The starting design is an antibody Fv directed at a DUF433 domain-containing protein from Halobacteria. Its heavy chain (HC) supplies most of the modelled interface, lying across several target helices and a short loop, while the light chain (LC) touches one edge.

Target: MAEIVKTEGVLGGKARLDGRRIAVLDIAERVLDHGRTPEHVVDQLDITLAEVYAALAYYYEHIDEMNAARERRRERDEQLRRESKAPETIEQ

Starting design: VH: EVQLVESGAEVKKPGASVKVSCKASGYTFTTYHLHWVRQAPGQRLEWMGWILPGVGFTKYSQKFQDRVTITRDTSASTAYMELSSLRSEDTAIYYCARQDYASGSSSSGNRVDFIAYWGQGTLVTVSS VL: QSALTQPASVSGSPGQSITISCTGTSSDVGRLKYVSWFQQHPGKAPKLMLYDVSKRPSGVSSRFSGSKSGNTASLTISGLQAEDEADYYCSSYGSAFPGVFGGGTKLTVL

In silico complex, binder last:
Amino acid sequence: MAEIVKTEGVLGGKARLDGRRIAVLDIAERVLDHGRTPEHVVDQLDITLAEVYAALAYYYEHIDEMNAARERRRERDEQLRRESKAPETIEQ
Amino acid sequence: EVQLVESGAEVKKPGASVKVSCKASGYTFTTYHLHWVRQAPGQRLEWMGWILPGVGFTKYSQKFQDRVTITRDTSASTAYMELSSLRSEDTAIYYCARQDYASGSSSSGNRVDFIAYWGQGTLVTVSS
Amino acid sequence: QSALTQPASVSGSPGQSITISCTGTSSDVGRLKYVSWFQQHPGKAPKLMLYDVSKRPSGVSSRFSGSKSGNTASLTISGLQAEDEADYYCSSYGSAFPGVFGGGTKLTVL
Repeated sequence: MAEIVKTEGVLGGKARLDGRRIAVLDIAERVLDHGRTPEHVVDQLDITLAEVYAALAYYYEHIDEMNAARERRRERDEQLRRESKAPETIEQ
Repeated sequence: EVQLVESGAEVKKPGASVKVSCKASGYTFTTYHLHWVRQAPGQRLEWMGWILPGVGFTKYSQKFQDRVTITRDTSASTAYMELSSLRSEDTAIYYCARQDYASGSSSSGNRVDFIAYWGQGTLVTVSS
Repeated sequence: QSALTQPASVSGSPGQSITISCTGTSSDVGRLKYVSWFQQHPGKAPKLMLYDVSKRPSGVSSRFSGSKSGNTASLTISGLQAEDEADYYCSSYGSAFPGVFGGGTKLTVL
């Protein structure tokens, strides 16, 4: 049975596939943002269709949580990009 | 074998809406993105949006997002595209098309996506 | 300019080789990371000829080959035949599928 769990200390407590280190958002981004089919994601991550659909169902049922997670990821990526450009050389 | 059969040609007046159907067979309808792409006379192919039928999620081109709605009926293995507030420049052939994937040329094992299968096209004519 | 640019037309004689170009930009889709080519005969739906720059789906003749150099992808048709007369479209995507289509090239076989 494919289930979604949260575990302190695993992926920072993010919603993930039970028994794997694959977050719901990682599956959802591949399918929804990057336009990969569920079958493609099955092959790419070596998971089952049931697991892909469990993640997508969780995403749909927890849209506010998922939007917050997307925003945190975007903010972290922007911060890392700024830190990469600033510390060692004069940019421009 | 994968088949996509679209509904017949339509003639519409400006301001009306049109709904084109696309009946799929030969594959698991629910697990592949189905795209809608149109082609006005003498113009390039223009992507309108996709649906993932198993969950009903859609994504639309920015150009069409205010006027297009893509839906499906999983029990009939059929997708629909509805375009509202029609104008004469919406005269075009409307295709449904199924996404596929395969191994890329990379040694990393990455997959690549592409449009592999197309419906026969539905001509929509918008005239006064 | 984020569009993919193709010549409006090309021509060749039976038996010759011809090349159709598709030039991108520095944008995500314009870097030509994943390129497909489609053939479209008049009144017909497009047909996939190549994906991932150079890969042929099953059933596509080896006369059709693809390559990329810099920011230009190329479709080459060798041993040109009358039935090759059609419109040809490139498409490319980068980080997200789908991307964009080129404006198309009409191939005339003389």

Numbering is sequential along each chain. CDR-H1 and CDR-H2 cover a largely hydrophobic patch that includes target L32, L49, Y53, Y59 and Y60. CDR-H3 faces the polar target residues E39, H40 and D43, and CDR-L3 meets target H34. All structures and effects described here come from computation, not experiment. Each mutant is built on, and compared with, the best design so far, called the parent sequence.

The first mutant is HC H33F + HC R111H. HC H33 hydrogen-bonds to the backbone of target V31 and rests on T37, while HC R111 lies against target H40 and forms a salt bridge with D43. Predicted binding is weaker, and the mutant cannot be placed reliably. Phenylalanine cannot make that hydrogen bond and histidine is short and mostly neutral, so either change could be responsible.

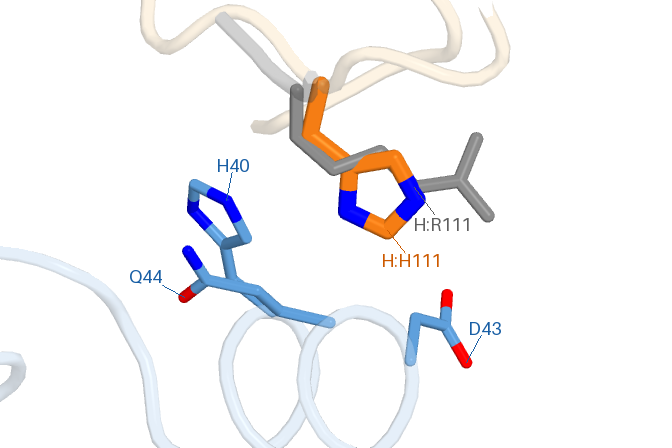
HC R111H is overlaid on the parent pose near target H40, D43 and Q44, with the old side chain gray, the new one orange and target residues blue. Dashes in these pictures mark polar contacts in a single prediction; the discussion ignores those that don't recur across predictions.

In HC Y32H + HC S103R, the tyrosine being replaced sits against target T37 and E39, and the serine has no stable contact. Predicted affinity is much higher, and this becomes the parent sequence. HC R103 forms a second salt bridge to target D43, whereas HC H32 makes no lasting contact. HC R111 also reaches target Q44 and HC D113 bonds to the target T37 backbone, although HC T31 eases off target Y53. Added positive charge beside an acid is a plausible explanation, but the two changes are not separated.

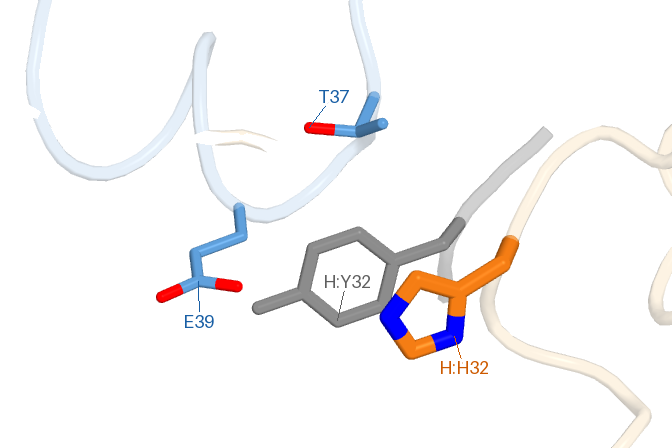
HC Y32H is shown with target T37 and E39.

LC S95Y + LC F97L alters CDR-L3, where LC S95 grazes target H34 and R36 and LC F97 shares a backbone hydrogen bond with target H34. The pair is expected to hurt considerably. The tyrosine only brushes the target, and the leucine lies against target H34 and G35 without that bond. LC A96 also loses target H34, suggesting a shift of the loop that new contacts nearby do not repay.

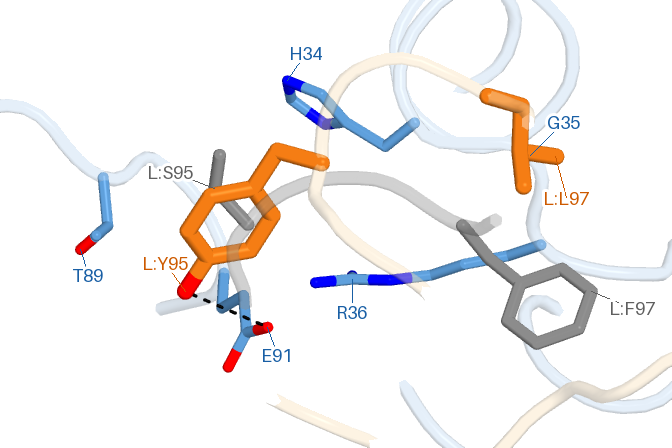
LC S95Y and LC F97L appear with target H34, G35, R36, T89 and E91.

HC Y101K + LC F97L combines the same leucine with a change at HC Y101, which stacks against target E39, H40 and D43 and hydrogen-bonds to D43. Predicted binding is far weaker, with no dependable pose. Lysine suits the local charge but lacks a flat ring, which may matter, though the LC change could also contribute.

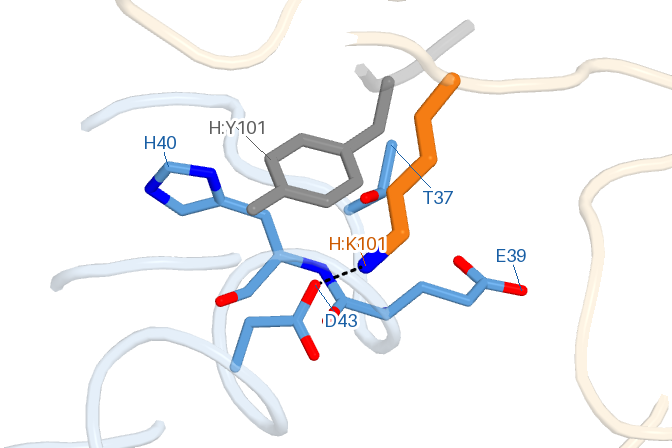
HC Y101K is shown beside target T37, E39, H40 and D43.

HC R111Y + HC D113R replaces two charged residues. HC R111 contacts target H40, Q44 and D43, and HC D113 hydrogen-bonds to target H40 and the T37 backbone. Predicted affinity is much lower, and the binding mode becomes uncertain. The mutant probably gives up both a salt bridge and a compact hydrogen-bond acceptor.

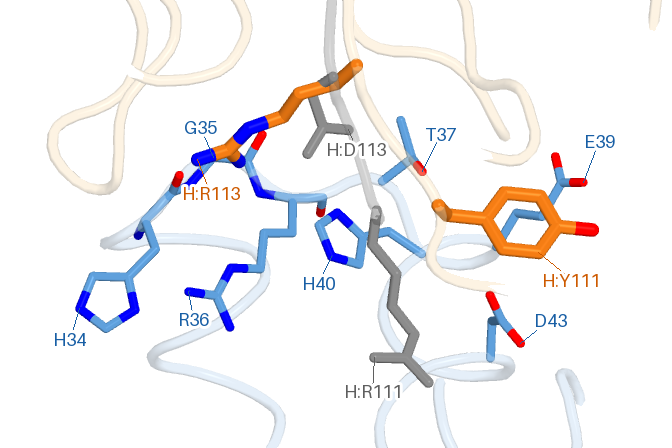
HC R111Y and HC D113R are overlaid on the parent pose among target H34, G35, R36, T37, E39, H40 and D43.

HC R111Q changes only the arginine that spans target H40, D43 and Q44. This is expected to hurt. Glutamine keeps the H40 contact but loses the other two, implying that arginine's charge and reach are both useful here.

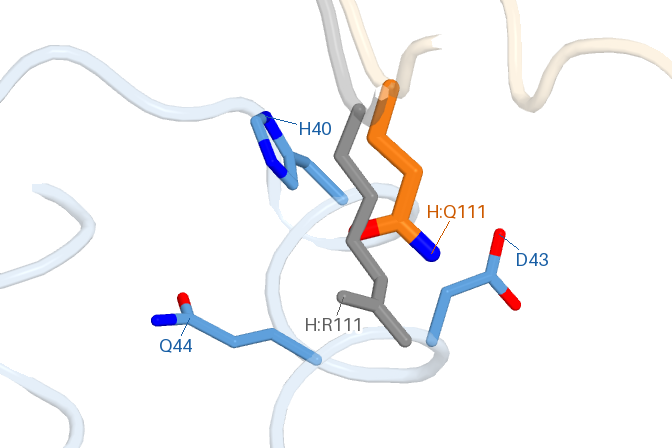
HC R111Q is drawn with target H40, D43 and Q44.

HC Y101R + LC S95Y exchanges the tyrosine on target E39, H40 and D43 and the serine at the fringe of target H34 and R36. Predicted binding is much weaker, and no trustworthy complex emerges. Positive charge may again be a poor substitute for the ring, but LC S95Y has also appeared in an unfavorable pair, so the cause is ambiguous.

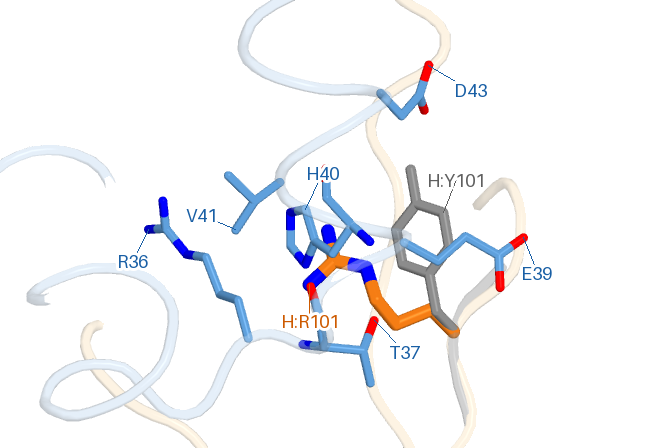
HC Y101R is overlaid on the parent pose near target R36, T37, E39, H40, V41 and D43.

With HC Y101I, the tyrosine bonded to target D43 is replaced on its own. Predicted affinity is far lower, and the model finds no convincing placement. Hydrophobic bulk evidently does not suffice, and this polar surface probably needs the ring, the hydroxyl or both.

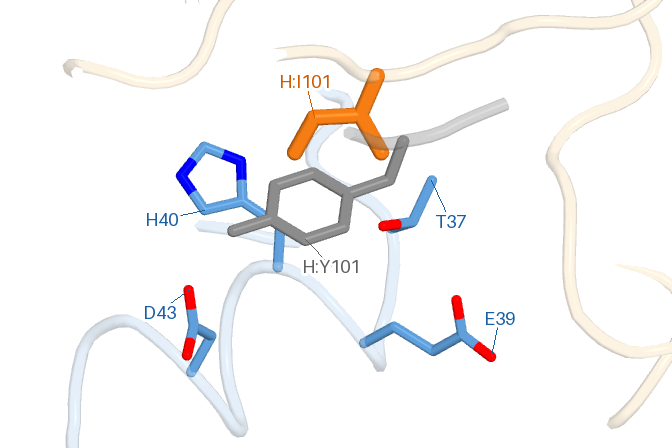
HC Y101I is shown with target T37, E39, H40 and D43.

HC V55P changes a CDR-H2 valine that leans on target Y53. It is expected to hurt badly. Proline holds no persistent contact with the target, and its rigid backbone may also reshape the loop.

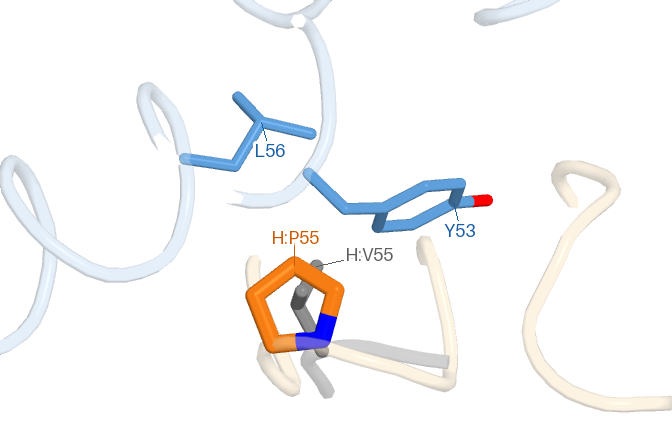
HC V55P appears beside target Y53 and L56.

HC Y101S + HC R103K replaces two partners of target D43, the hydrogen-bonding tyrosine and a salt-bridging arginine. Much weaker binding is predicted. Serine bonds to target T37 but leaves E39, H40 and D43, and lysine makes no stable contact despite keeping the charge. Losing both links to D43 is the likely cause, though their shares are unknown.

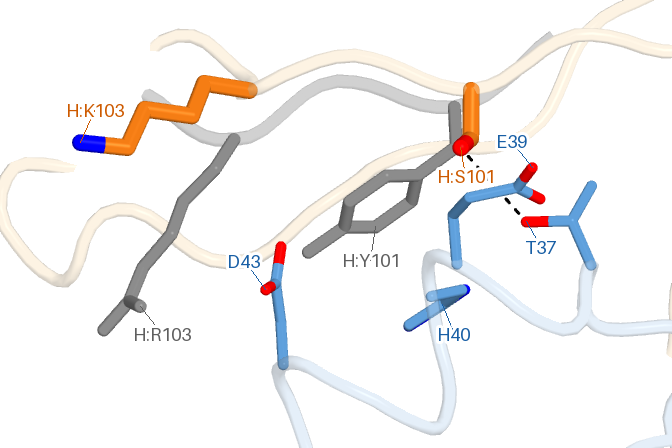
HC Y101S and HC R103K are drawn with target T37, E39, H40 and D43.

HC T31I + LC S95N changes two peripheral residues, the threonine skimming target P38 and Y53 and the serine skimming target H34 and R36. Predicted binding is stronger, and both changes enter the parent sequence. Isoleucine settles against target L49 and Y53, while asparagine remains as marginal as serine. Better coverage of the hydrophobic patch is a reasonable inference, although neither change is tested alone.

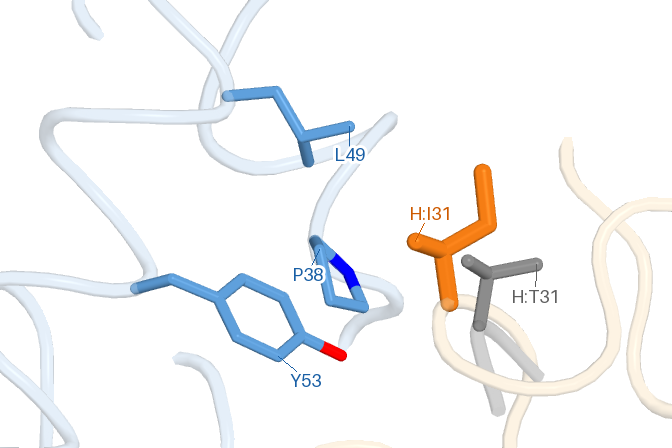
HC T31I is shown with target P38, L49 and Y53.

HC W50G + HC R111T removes the tryptophan covering target L32 and the arginine on target H40, D43 and Q44. Predicted affinity is much lower, and the pose is unresolved. Such small replacements presumably leave a cavity at one site and break a salt bridge at the other.

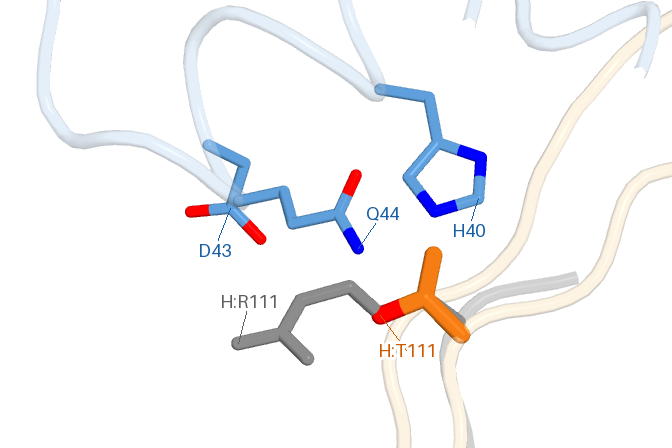
HC R111T is drawn near target H40, D43 and Q44.

LC A96D replaces an alanine resting on target H34. Predicted binding is essentially unchanged, so the parent sequence is kept. Aspartate retains the contact and adds a hydrogen bond to H34, whose benefit may be offset by the cost of stripping water from a charged group.

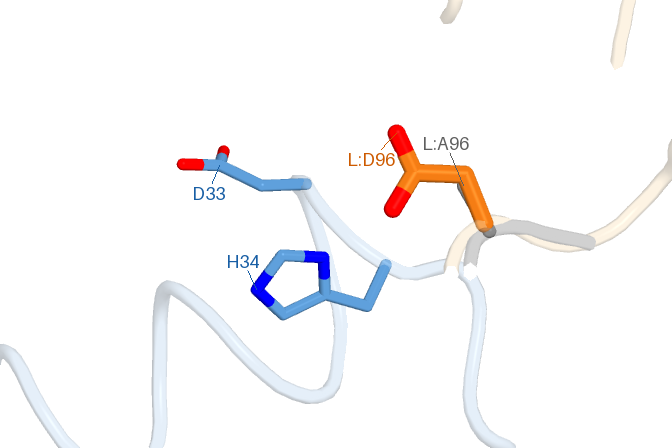
LC A96D appears with target D33 and H34.

HC V55F enlarges the valine, which in the current parent sequence touches target Y53 and Y60. The change is expected to help and is carried forward. Phenylalanine contacts target Y53, L56, A57 and Y60, and HC F57 gains target L56, although HC I31 loses target L49. The ring appears to fill a hydrophobic helical face that valine only partly covers and proline fails to engage.

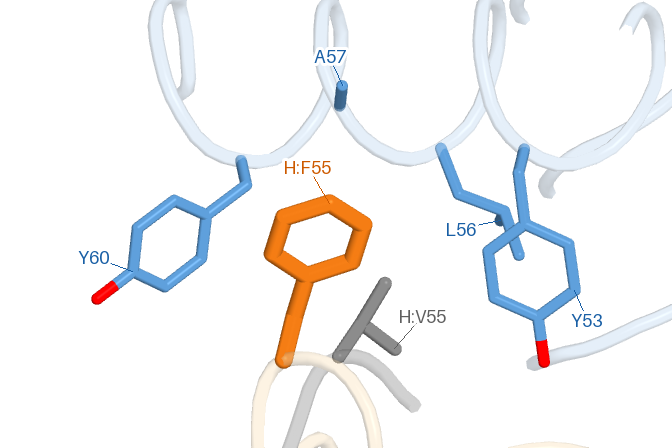
HC V55F is shown against target Y53, L56, A57 and Y60.

LC V29S changes a CDR-L1 residue with no regular target contact. Predicted affinity is about the same, and the change is not adopted. Serine also stays clear of the target, consistent with a position outside the interface.

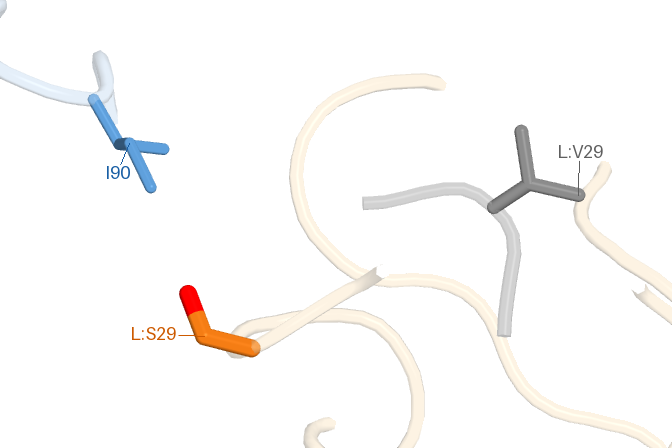
LC V29S is shown with target I90, with the parent binder overlaid on the mutant pose.

The best design overall carries HC T31I + HC Y32H + HC S103R + HC V55F + LC S95N. Its predicted binding is much stronger than that of the starting design, and its interface is modelled with confidence.

Final design: VH: EVQLVESGAEVKKPGASVKVSCKASGYTFTIHHLHWVRQAPGQRLEWMGWILPGFGFTKYSQKFQDRVTITRDTSASTAYMELSSLRSEDTAIYYCARQDYARGSSSSGNRVDFIAYWGQGTLVTVSS VL: QSALTQPASVSGSPGQSITISCTGTSSDVGRLKYVSWFQQHPGKAPKLMLYDVSKRPSGVSSRFSGSKSGNTASLTISGLQAEDEADYYCSSYGNAFPGVFGGGTKLTVL

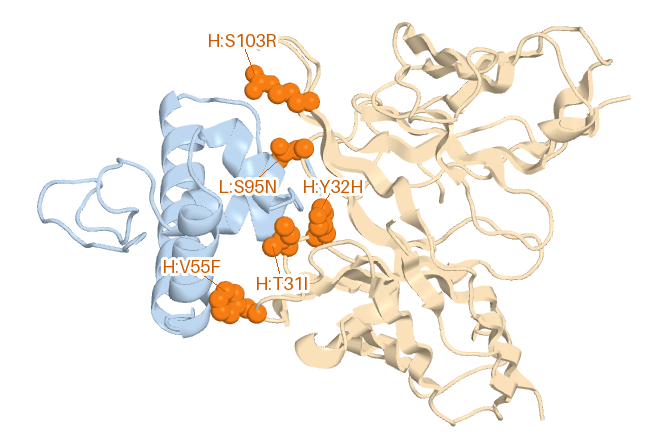
The final complex is shown with the target pale blue, the binder pale orange and side chains that differ from the start as orange spheres.

The predictions favor a binder matched to two kinds of surface. Around target H40 and D43, they favor tyrosine at HC 101 and arginine at HC 111, each supported by a single change. Arginine at HC 103 and aspartate at HC 113 complete this polar network, though they are tested only in pairs. On the hydrophobic patch around target L32, Y53, L56 and Y60, they favor large nonpolar side chains, most clearly phenylalanine at HC 55, accompanied by HC I31, W50 and F57. The best design also keeps hydrogen bonds from HC H33 to the target V31 backbone and from the LC F97 backbone to target H34. LC 29 and LC 96 tolerate the changes tried. The predictions argue against replacing HC Y101, shortening or neutralizing HC R111, placing proline at HC 55, and combining tyrosine at LC 95 with leucine at LC 97.